# Reshaping a minibinder against an Lcl C-terminal domain

The target is an Lcl C-terminal domain-containing protein from Gammaproteobacteria, and the sequence used may be just one domain of it.

Target sequence: MKHLRKTVAALFCLGVMAGANGQQNCNANLVATAPDSNFEMQDDGTVIHTASGLMWTVCLAGQNYNVAGGTCDGAPLEQSWEQAHLLASTESVGGHTDWRLPNVNELVSILELKCDSPAMNTSIFKGLADVNTLWTSTPTTTDGQGNVVMISSGLPGPNPMTATYPFLLVRKN

The starting design is a helical minibinder of 66 residues: MINLTELMLELGKKVKNKDDIEKVKEVLEKYKDGFDIDFDEEFKGLGAKDAAKLLIVKAQEQEKNQ

The predicted pose of the binder on its target:
């Protein structure tokens, strides 16, 4: 008799808590900031963000775009801030070699801010499973610190430049 | 003058969890001359991270209108 009252309360709270556990959650009260219509997929591992005219890699550096499957295969590289800049300069994706690390404004401009876990349009950016944080090229006012974007939340923040994170690449189209 | 980069970075430093809603209010007050926002109406029911993201969206819209 004392055990029957525990079962009802848990069901009512599931909708609020589910957003933290490896499944993307989107807040219906926020407007989409990165709908599919903002992007032009090139089907070669690149995508154009129409509002900015910038081209992005679909996959994280270190992954390979699988044209047949439309997937990002392999583990992303996790690099220090300086190594991420160096690797960006050597990458070849979609026949382009002028890639760079995005600054914090550029990276935030492609986030899906109505969502978290990740705060990204995963129909466009396909290699983000288990990725919580991406490098940007924007340093902080504190020596030895750069800015990341925590794509788990969609918010930027400072990190030591010696920390290792994955990154996307961007270029002028 | 609103600087979108400064706004975003300040929100990222100050807002660590859902209970930091007053920190979002502090950032809004610092930049309020650039916004026509009733915080209690427009941010009602939002946790701190969603409120910060909504403030970023409004700042992005303000930048487009400059």
């Amino acid at each position: 008799m004392k055990h029957l009252r525990k079962t009802v309360a848990a069901l009512f709270c599931l909708g609020v808590m589910a957003g933290a556990n490896g499944q993307q959650n989107c807040n219906a009260n926020l407007v989409a900031t990165a709908p599919d219509s903002n992007f032009e997929m090139q089907d070669d591992g690149t995508v154009i963000h129409t509002a900015s005219g910038l081209m992005w890699t679909v996959c994280l550096a270190g992954q390979n775009y699988n044209v047949a499957g439309g997937t990002c295969d392999g583990a992303p590289l996790e690099q220090s801030w300086e190594q991420a800049h160096l690797l960006a300069s050597t990458e070849s994706v979609g026949g382009h070699t002028d890639w760079r690390l995005p600054n914090v404004n550029e990276l935030v401009s492609i986030l899906e801010l109505k969502c978290d876990s990740p705060a990204m349009n995963t129909s466009i950016f396909k290699g983000l499973a288990d990725v919580n944080t991406l490098w940007t090229s924007t340093p902080t006012t504190t020596d030895g610190q750069g800015n990341v974007v925590m794509i788990s939340s969609g918010l930027p923040g400072p990190n030591p430049m010696t920390a290792t994170y994955p990154f996307l690449l961007v270029r002028k189209n | 003058m609103i600087n979108l980069t400064e706004l975003m970075l300040e929100l990222g430093k100050k807002v660590k969890n859902k209970d930091d809603i007053e920190k979002v209010k502090e950032v809004l007050e610092k930049y309020k001359d650039g916004f026509d926002i009733d915080f209690d109406e427009e941010f009602k029911g939002l946790g701190a991270k969603d409120a910060a993201k909504l403030l970023i969206v409004k700042a992005q819209e303000q930048e487009k209108n400059q």

The site on the target combines a helical stretch (Val104, Asn105, Val108, Ser109), strands (Asn147, Gly154, Leu155, Pro156) and loops (Asn27, Leu30, Val31, Thr33, Leu113, Cys115, Asp116, Thr138, Ser153). All structures and binding outcomes here are computed, not measured.

Each mutant is made from the baseline, the best design so far, and compared with it. Below, target residues are labelled as such, and all others belong to the binder.

## T5S

Problem: Does T5S make this design a weaker binder?

Solution: Yes, it is predicted to be much weaker. Thr5, in helix 1, only grazes the target's Val104 and Asn105, yet the serine mutant cannot be placed reliably on the target. Serine keeps the hydroxyl and gives up a methyl group. Such light contacts do not explain so large a loss.

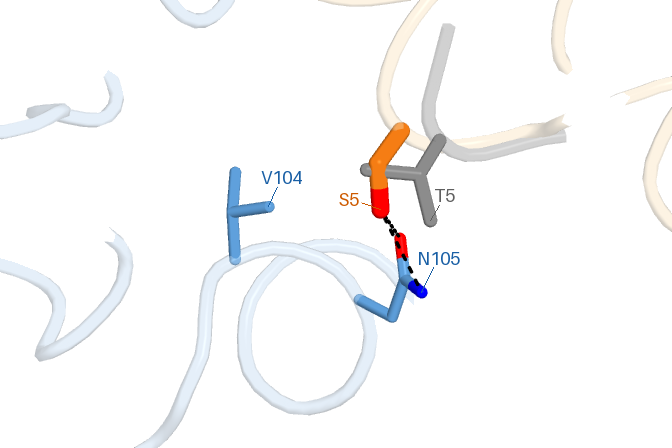
T5S beside target Val104 and Asn105, with the old side chain gray, the new one orange and target residues blue. The close-ups each come from a single predicted structure, whose polar contacts are dashed; the description keeps to bonds found in a majority of the models.

## M8K

Problem: Is M8K an upgrade?

Solution: No, it is a severe predicted downgrade. Met8, in helix 1, rests against the target's Asn105 and Val108, and with lysine no dependable complex emerges. The two side chains are similar in length, so the likely trouble is a positive charge beside valine, which cannot replace the water that a charge needs.

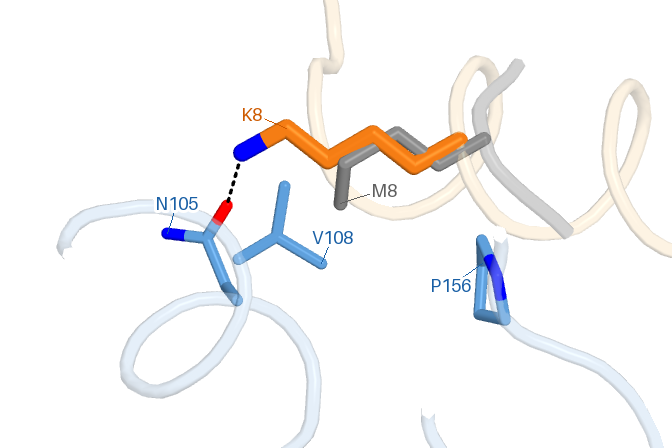
M8K with target Asn105, Val108 and Pro156.

## G12A, L46M and Q62E

Problem: Briefly, what do G12A, L46M and Q62E do to binding?

Solution: They greatly impair predicted binding, leaving the binder's position uncertain. In the baseline, Gly12 of helix 1 skims the target's Leu155 and Pro156, the loop residue Leu46 brushes the target's Asn27, and Gln62 of helix 3 has no lasting contact. Alanine may crowd a gap that suits glycine, but the three changes cannot be separated.

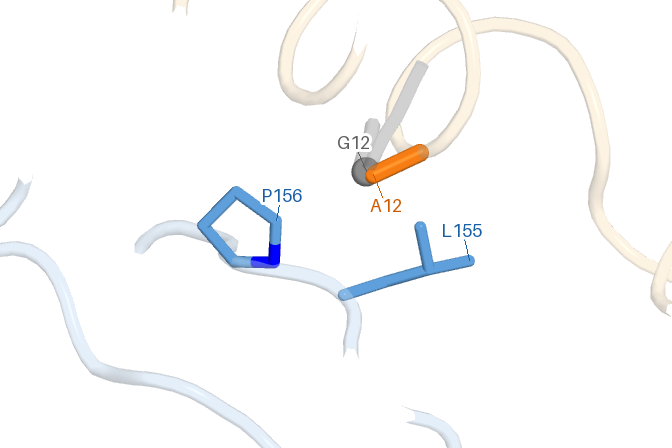
G12A with target Leu155 and Pro156.

## M8K, K49A and D50N

Problem: Is the mutant with M8K, K49A and D50N an improvement or a regression?

Solution: A large predicted regression, with no trustworthy binding arrangement. In helix 3, Lys49 lightly touches the target's Ser153 and Leu155, while Asp50 hydrogen-bonds to the target's Asn27 and leans on its Leu30. M8K is already very costly alone, so this mutant says little about the other two changes.

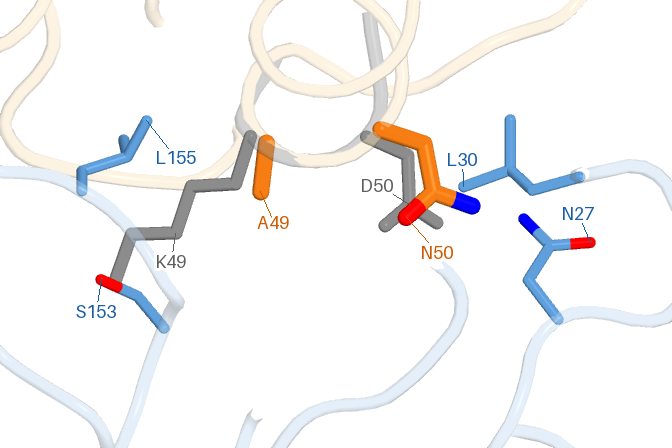
D50N and K49A, overlaid on the baseline's pose, with target Asn27, Leu30, Ser153 and Leu155.

## D50Y, L54M and I56T

Problem: What happens to binding if we go with D50Y, L54M and I56T?

Solution: Predicted binding gets far weaker, and the complex is no longer well defined. Three contacts of helix 3 are altered at once. Asp50, the partner of the target's Asn27, becomes a bulky ring; Leu54, against the target's Leu30, becomes more flexible; and Ile56, against the target's Leu113, becomes smaller and more polar. Any of them could contribute.

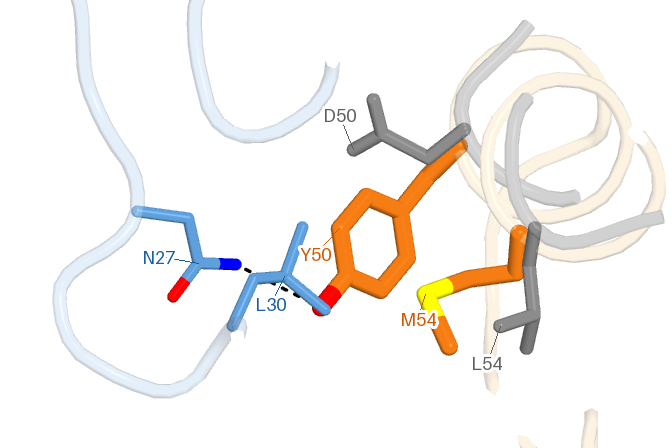
D50Y and L54M with target Asn27 and Leu30.

## D50N

Problem: Does D50N alone weaken binding?

Solution: Yes, sharply, according to the prediction, which finds no convincing fit. Asparagine has nearly the shape of aspartate, but it is neutral and replaces an acceptor oxygen with a donor group. This suggests that the carboxylate itself matters, perhaps as a better acceptor for the hydrogen bond with the target's Asn27.

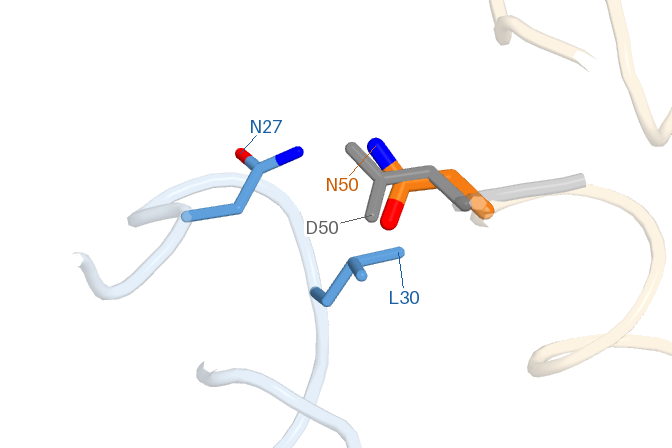
D50N with target Asn27 and Leu30.

## K25R and V57T

Problem: Is the pair K25R and V57T an upgrade?

Solution: Yes, a predicted upgrade, and both changes enter the baseline. Position 25, in helix 2, makes no consistent target contact with either side chain. In helix 3, Val57 lies against the target's Thr33 and Leu113, whereas Thr57 retains only Thr33. A hydroxyl may suit that partly polar neighbor, but no new hydrogen bond appears, and neither change is tested alone.

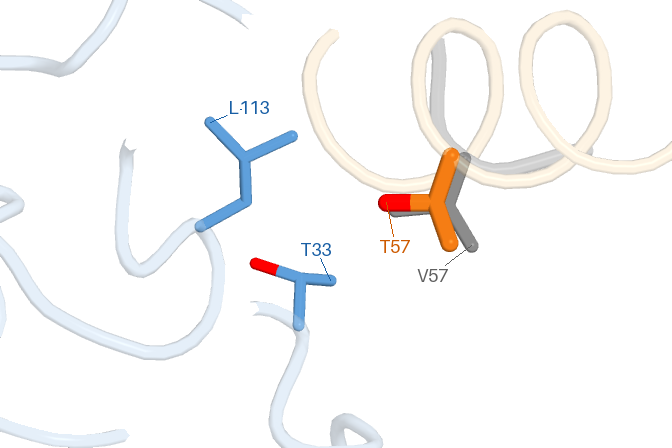
V57T with target Thr33 and Leu113.

## A52V

Problem: In short, how does A52V affect binding?

Solution: It badly impairs predicted binding. Ala52, in helix 3, sits against the target's Leu155, and the valine mutant has no reliable placement. Valine adds two methyl groups close to the backbone and is less comfortable in a helix. There is probably too little room for it.

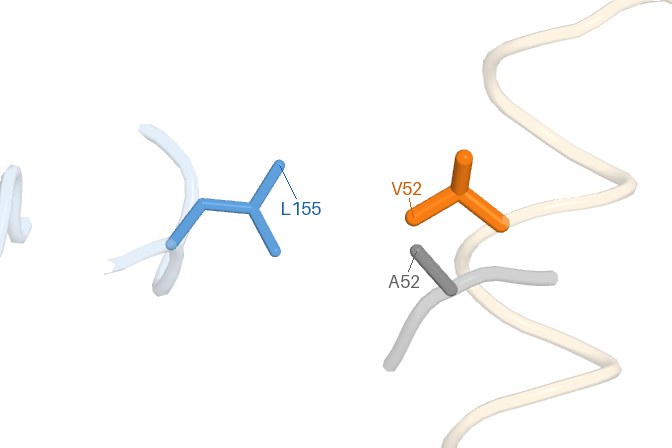
A52V with target Leu155.

## M8L

Problem: Is M8L an improvement or a regression over the baseline?

Solution: A predicted regression. Met8 reaches the target's Asn105 and Val108, while Leu8 keeps only Val108. The side chain is still nonpolar, but it gives up one neighbor without finding another, which suggests that shape matters here as well.

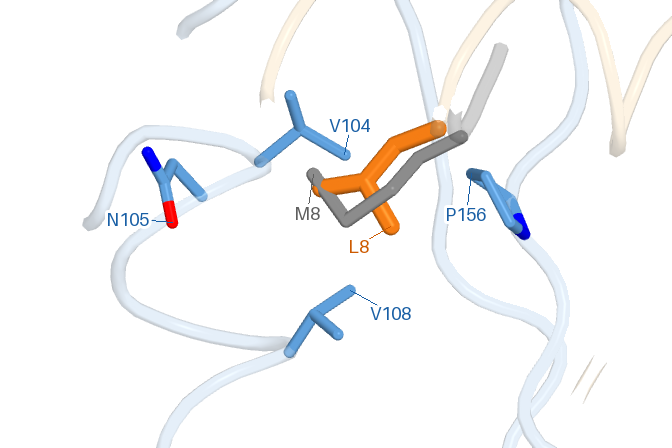
M8L with target Val104, Asn105, Val108 and Pro156.

## T5I and K13I

Problem: What happens to binding with T5I and K13I?

Solution: It is expected to get much weaker. Ile5 presses against the target's Val104, Asn105 and Val108, where threonine only grazed the first two. Further along helix 1, Ile13 loses lysine's faint contact with the target's Pro156.

Elsewhere, Met8 trades the target's Asn105 for Pro156, Leu9 loses the target's Val104, and Ala52 loses the target's Leu155. Snugger contact at one position may be displacing its neighbors, though the blame cannot be assigned to either change.

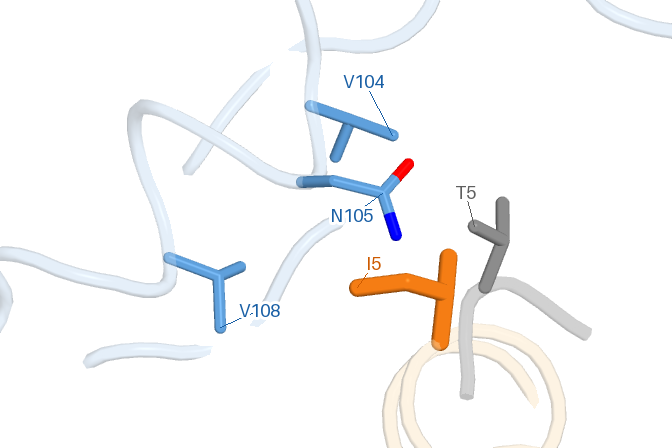
T5I with target Val104, Asn105 and Val108.

## D50L, L54Q and Q60F

Problem: Do D50L, L54Q and Q60F make a weaker binder?

Solution: Yes, a far weaker one in the prediction, with its position unresolved. Leu50 cannot make aspartate's hydrogen bond to the target's Asn27, and Gln54 puts an amide where leucine met the target's Leu30. Phe60 adds a ring to helix 3 where glutamine skirted the target's Val108, Ser109 and Leu113. Given D50N, losing Asp50 may be enough to explain the result.

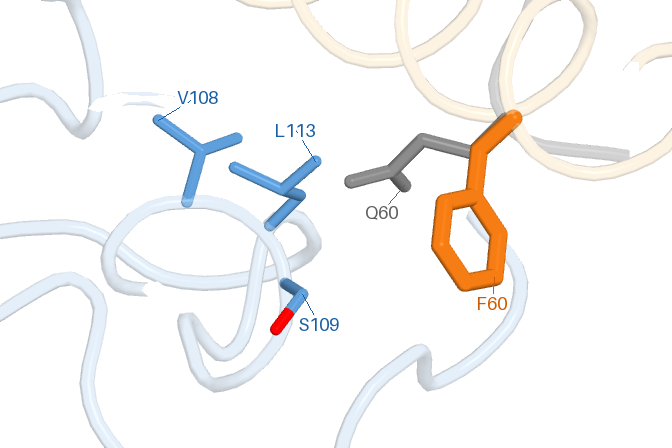
Q60F, overlaid on the baseline's pose, with target Val108, Ser109 and Leu113.

## L9I, D50Q and K53M

Problem: Is the combination of L9I, D50Q and K53M an upgrade?

Solution: No, it is a steep predicted downgrade that yields no credible complex. Leu9, in helix 1, nestles among the target's Val104, Asn147 and Pro156, and isoleucine alters that shape. Lys53, in helix 3, hydrogen-bonds to the backbone of the target's Leu113, Cys115 and Ser153, which methionine's side chain cannot imitate. Asp50 is lost too, so no single cause stands out.

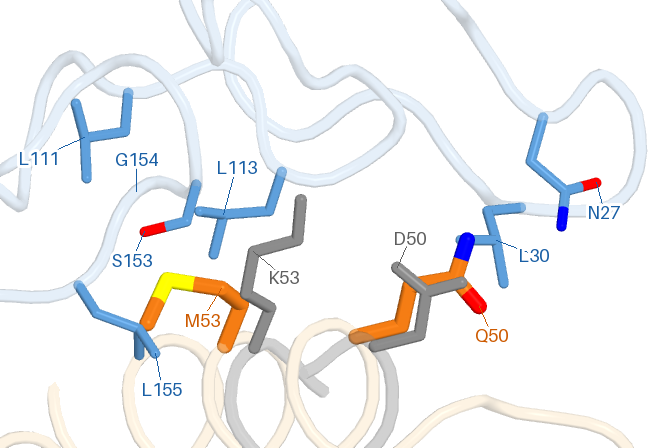
K53M and D50Q with target residues including Asn27, Leu30, Leu113 and Ser153.

## L54A

Problem: Briefly, what does L54A do to binding?

Solution: It improves predicted binding and joins the baseline. Leu54 lies firmly against the target's Leu30, while Ala54 hardly reaches it. The contacts do not explain the gain. Alanine favors helices and may let helix 3 settle more easily; in any case, leucine's bulk appears dispensable.

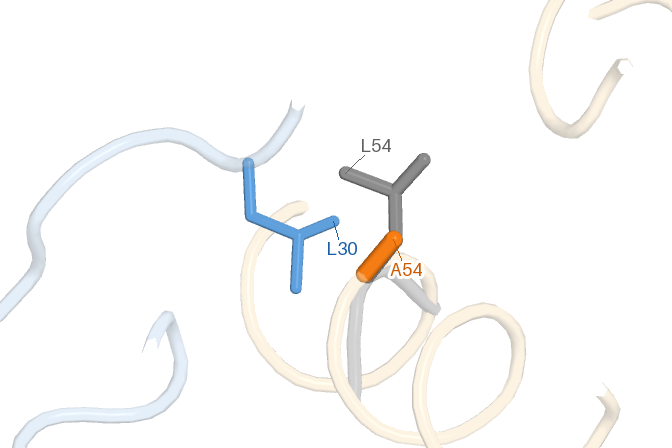
L54A with target Leu30.

## A54D

Problem: Is A54D an improvement or a regression?

Solution: A major predicted regression. Alanine's light touch on the target's Leu30 gives way to a complex too uncertain to read. Aspartate would bring a negative charge next to that nonpolar residue, and one helical turn from the binder's own Asp50. Either could be unfavorable.

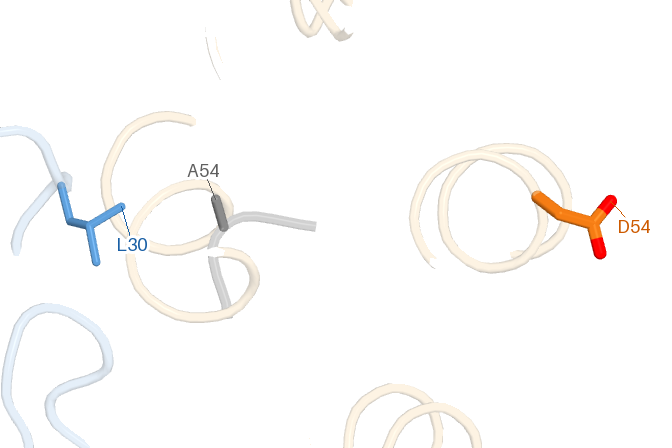
A54D, overlaid on the baseline's pose, with target Leu30.

## D50R and A54V

Problem: What happens to binding if we choose D50R and A54V?

Solution: Predicted binding drops steeply, and the binder finds no clear seat. Arginine reverses the charge of Asp50 and offers the target's Asn27 donors in place of acceptors. Valine adds a branched side chain near the target's Leu30. Since even D50N is very costly, valine's own effect stays unknown.

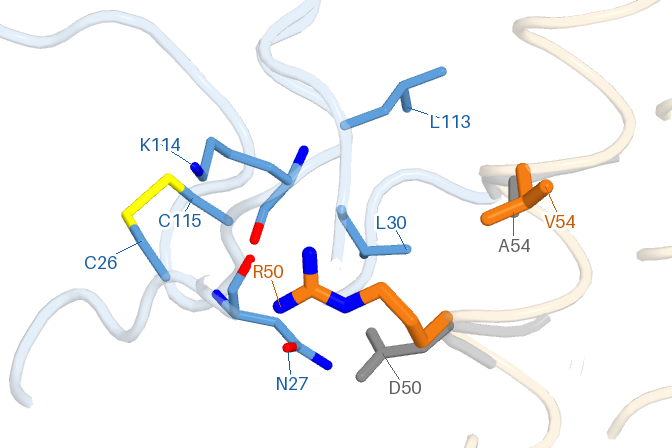
D50R and A54V, overlaid on the baseline's pose, with target residues including Asn27, Leu30 and Leu113.

## A54I

Problem: Does A54I make this a weaker binder?

Solution: Yes, much weaker by prediction. Ile54 makes fuller contact with the target's Leu30 than alanine does, but Leu46 and Asp50 both lose touch with that residue. Lys53 also loses its hydrogen bond to the backbone of the target's Leu113. Isoleucine branches right next to the backbone and may wedge this part of the interface apart.

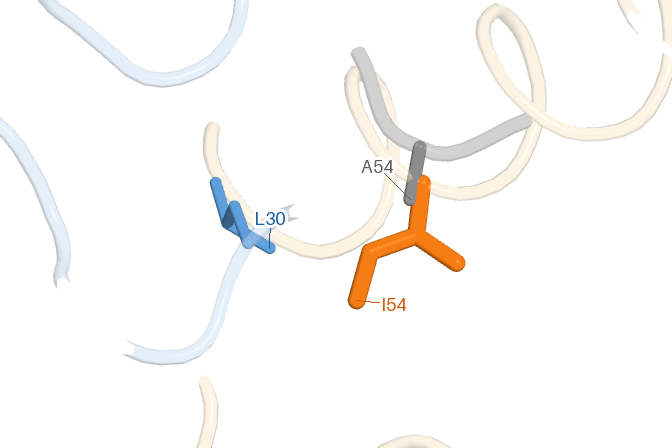
A54I with target Leu30.

## K53Y

Problem: Is K53Y an upgrade?

Solution: No, it is a large predicted downgrade, with no settled pose. Lysine's chain runs along the target's Leu113, and its charged tip can donate hydrogen bonds to the backbone of the target's Leu113, Cys115 and Ser153. A rigid ring with a single hydroxyl is unlikely to reproduce that arrangement. This change stands alone, so it points directly to Lys53.

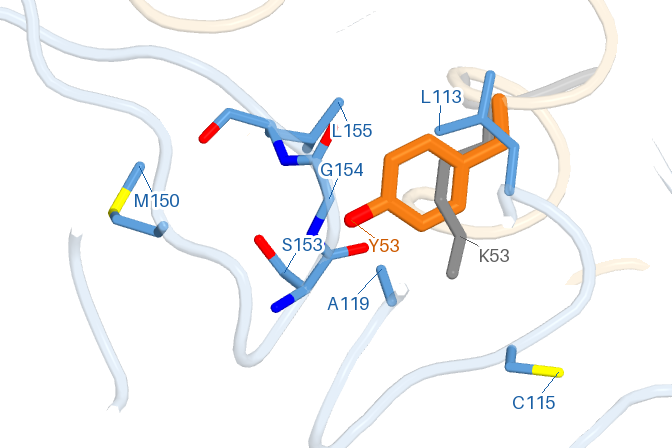
K53Y, overlaid on the baseline's pose, with target residues including Leu113, Cys115 and Ser153.

## M8I

Problem: In brief, how does M8I affect binding?

Solution: It improves predicted binding and is carried forward. Ile8 keeps methionine's contact with the target's Val108 and exchanges the target's Asn105 for Pro156. Lys49 also comes to rest on the target's Leu155. Leucine likewise gives up Asn105 but gains nothing, so isoleucine's shape seems better suited to bridging the two nonpolar target residues.

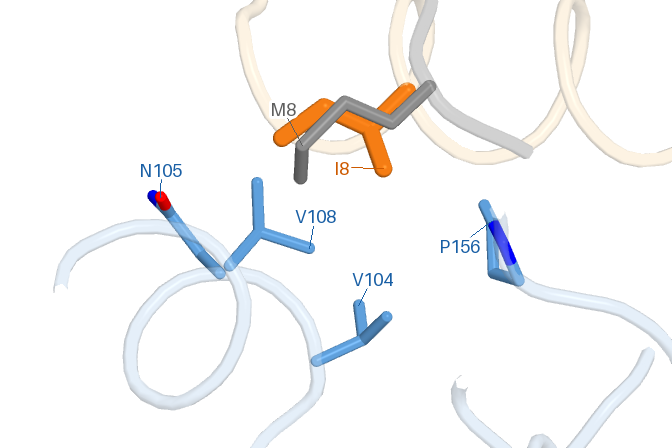
M8I with target Val104, Asn105, Val108 and Pro156.

## K13E, G34Y and A54N

Problem: Is the mutant with K13E, G34Y and A54N an improvement or a regression?

Solution: A predicted improvement, and all three changes are kept. Neither position 13 nor position 34, in helix 2, holds a target contact before or after. Asn54 sits more closely against the target's Leu30 than alanine does. The target's Leu155 gains Lys53 as a neighbor while losing Val15 and Ala52. Asparagine lacks both aspartate's charge and isoleucine's early branch, which may be why it is tolerated, but it cannot be given sole credit.

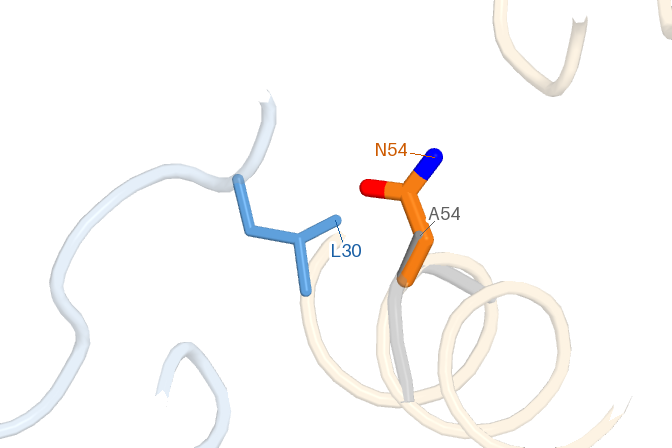
A54N with target Leu30.

## What this target wants from a binder

The best design carries M8I, K13E, K25R, G34Y, L54N and V57T relative to the start. It is predicted to bind far better, with a confidently modelled interface.

Final sequence: MINLTELILELGEKVKNKDDIEKVREVLEKYKDYFDIDFDEEFKGLGAKDAAKNLITKAQEQEKNQ

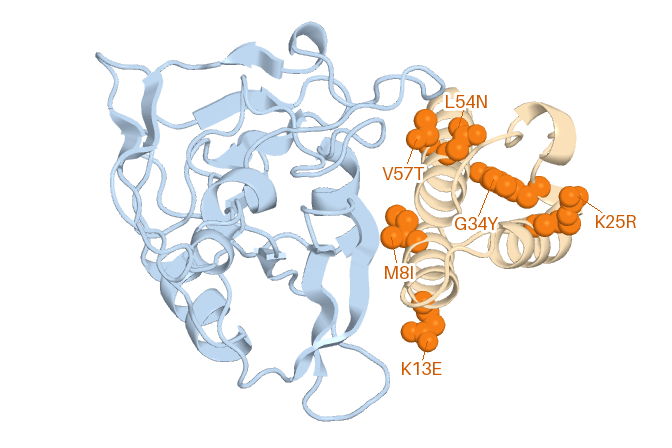
The whole final complex, with the target pale blue, the binder pale orange and the side chains that differ from the start as orange spheres.

The predictions favor keeping two charged residues in helix 3. Lys53 hydrogen-bonds to the backbone of the target's Leu113, Cys115 and Ser153, and Asp50 hydrogen-bonds to the target's Asn27. Every mutant that replaces either fares far worse.

Around them, the predictions favor nonpolar contacts of the right shape. In helix 1, Ile8 spans the target's Val108 and Pro156, and Leu9 meets the target's Val104, Asn147 and Pro156. Ile56 covers the target's Leu113, and Leu46 adjoins the target's Leu30, though positions 9, 46 and 56 are only altered alongside others. Position 54 does well with alanine or, in combination, asparagine, and Thr57 is accepted beside the target's Thr33.

The predictions argue against lysine or leucine at position 8, aspartate or isoleucine at 54, valine in place of Ala52, and serine in place of Thr5. Above all, they disfavor added bulk that tightens one contact at the expense of its neighbors.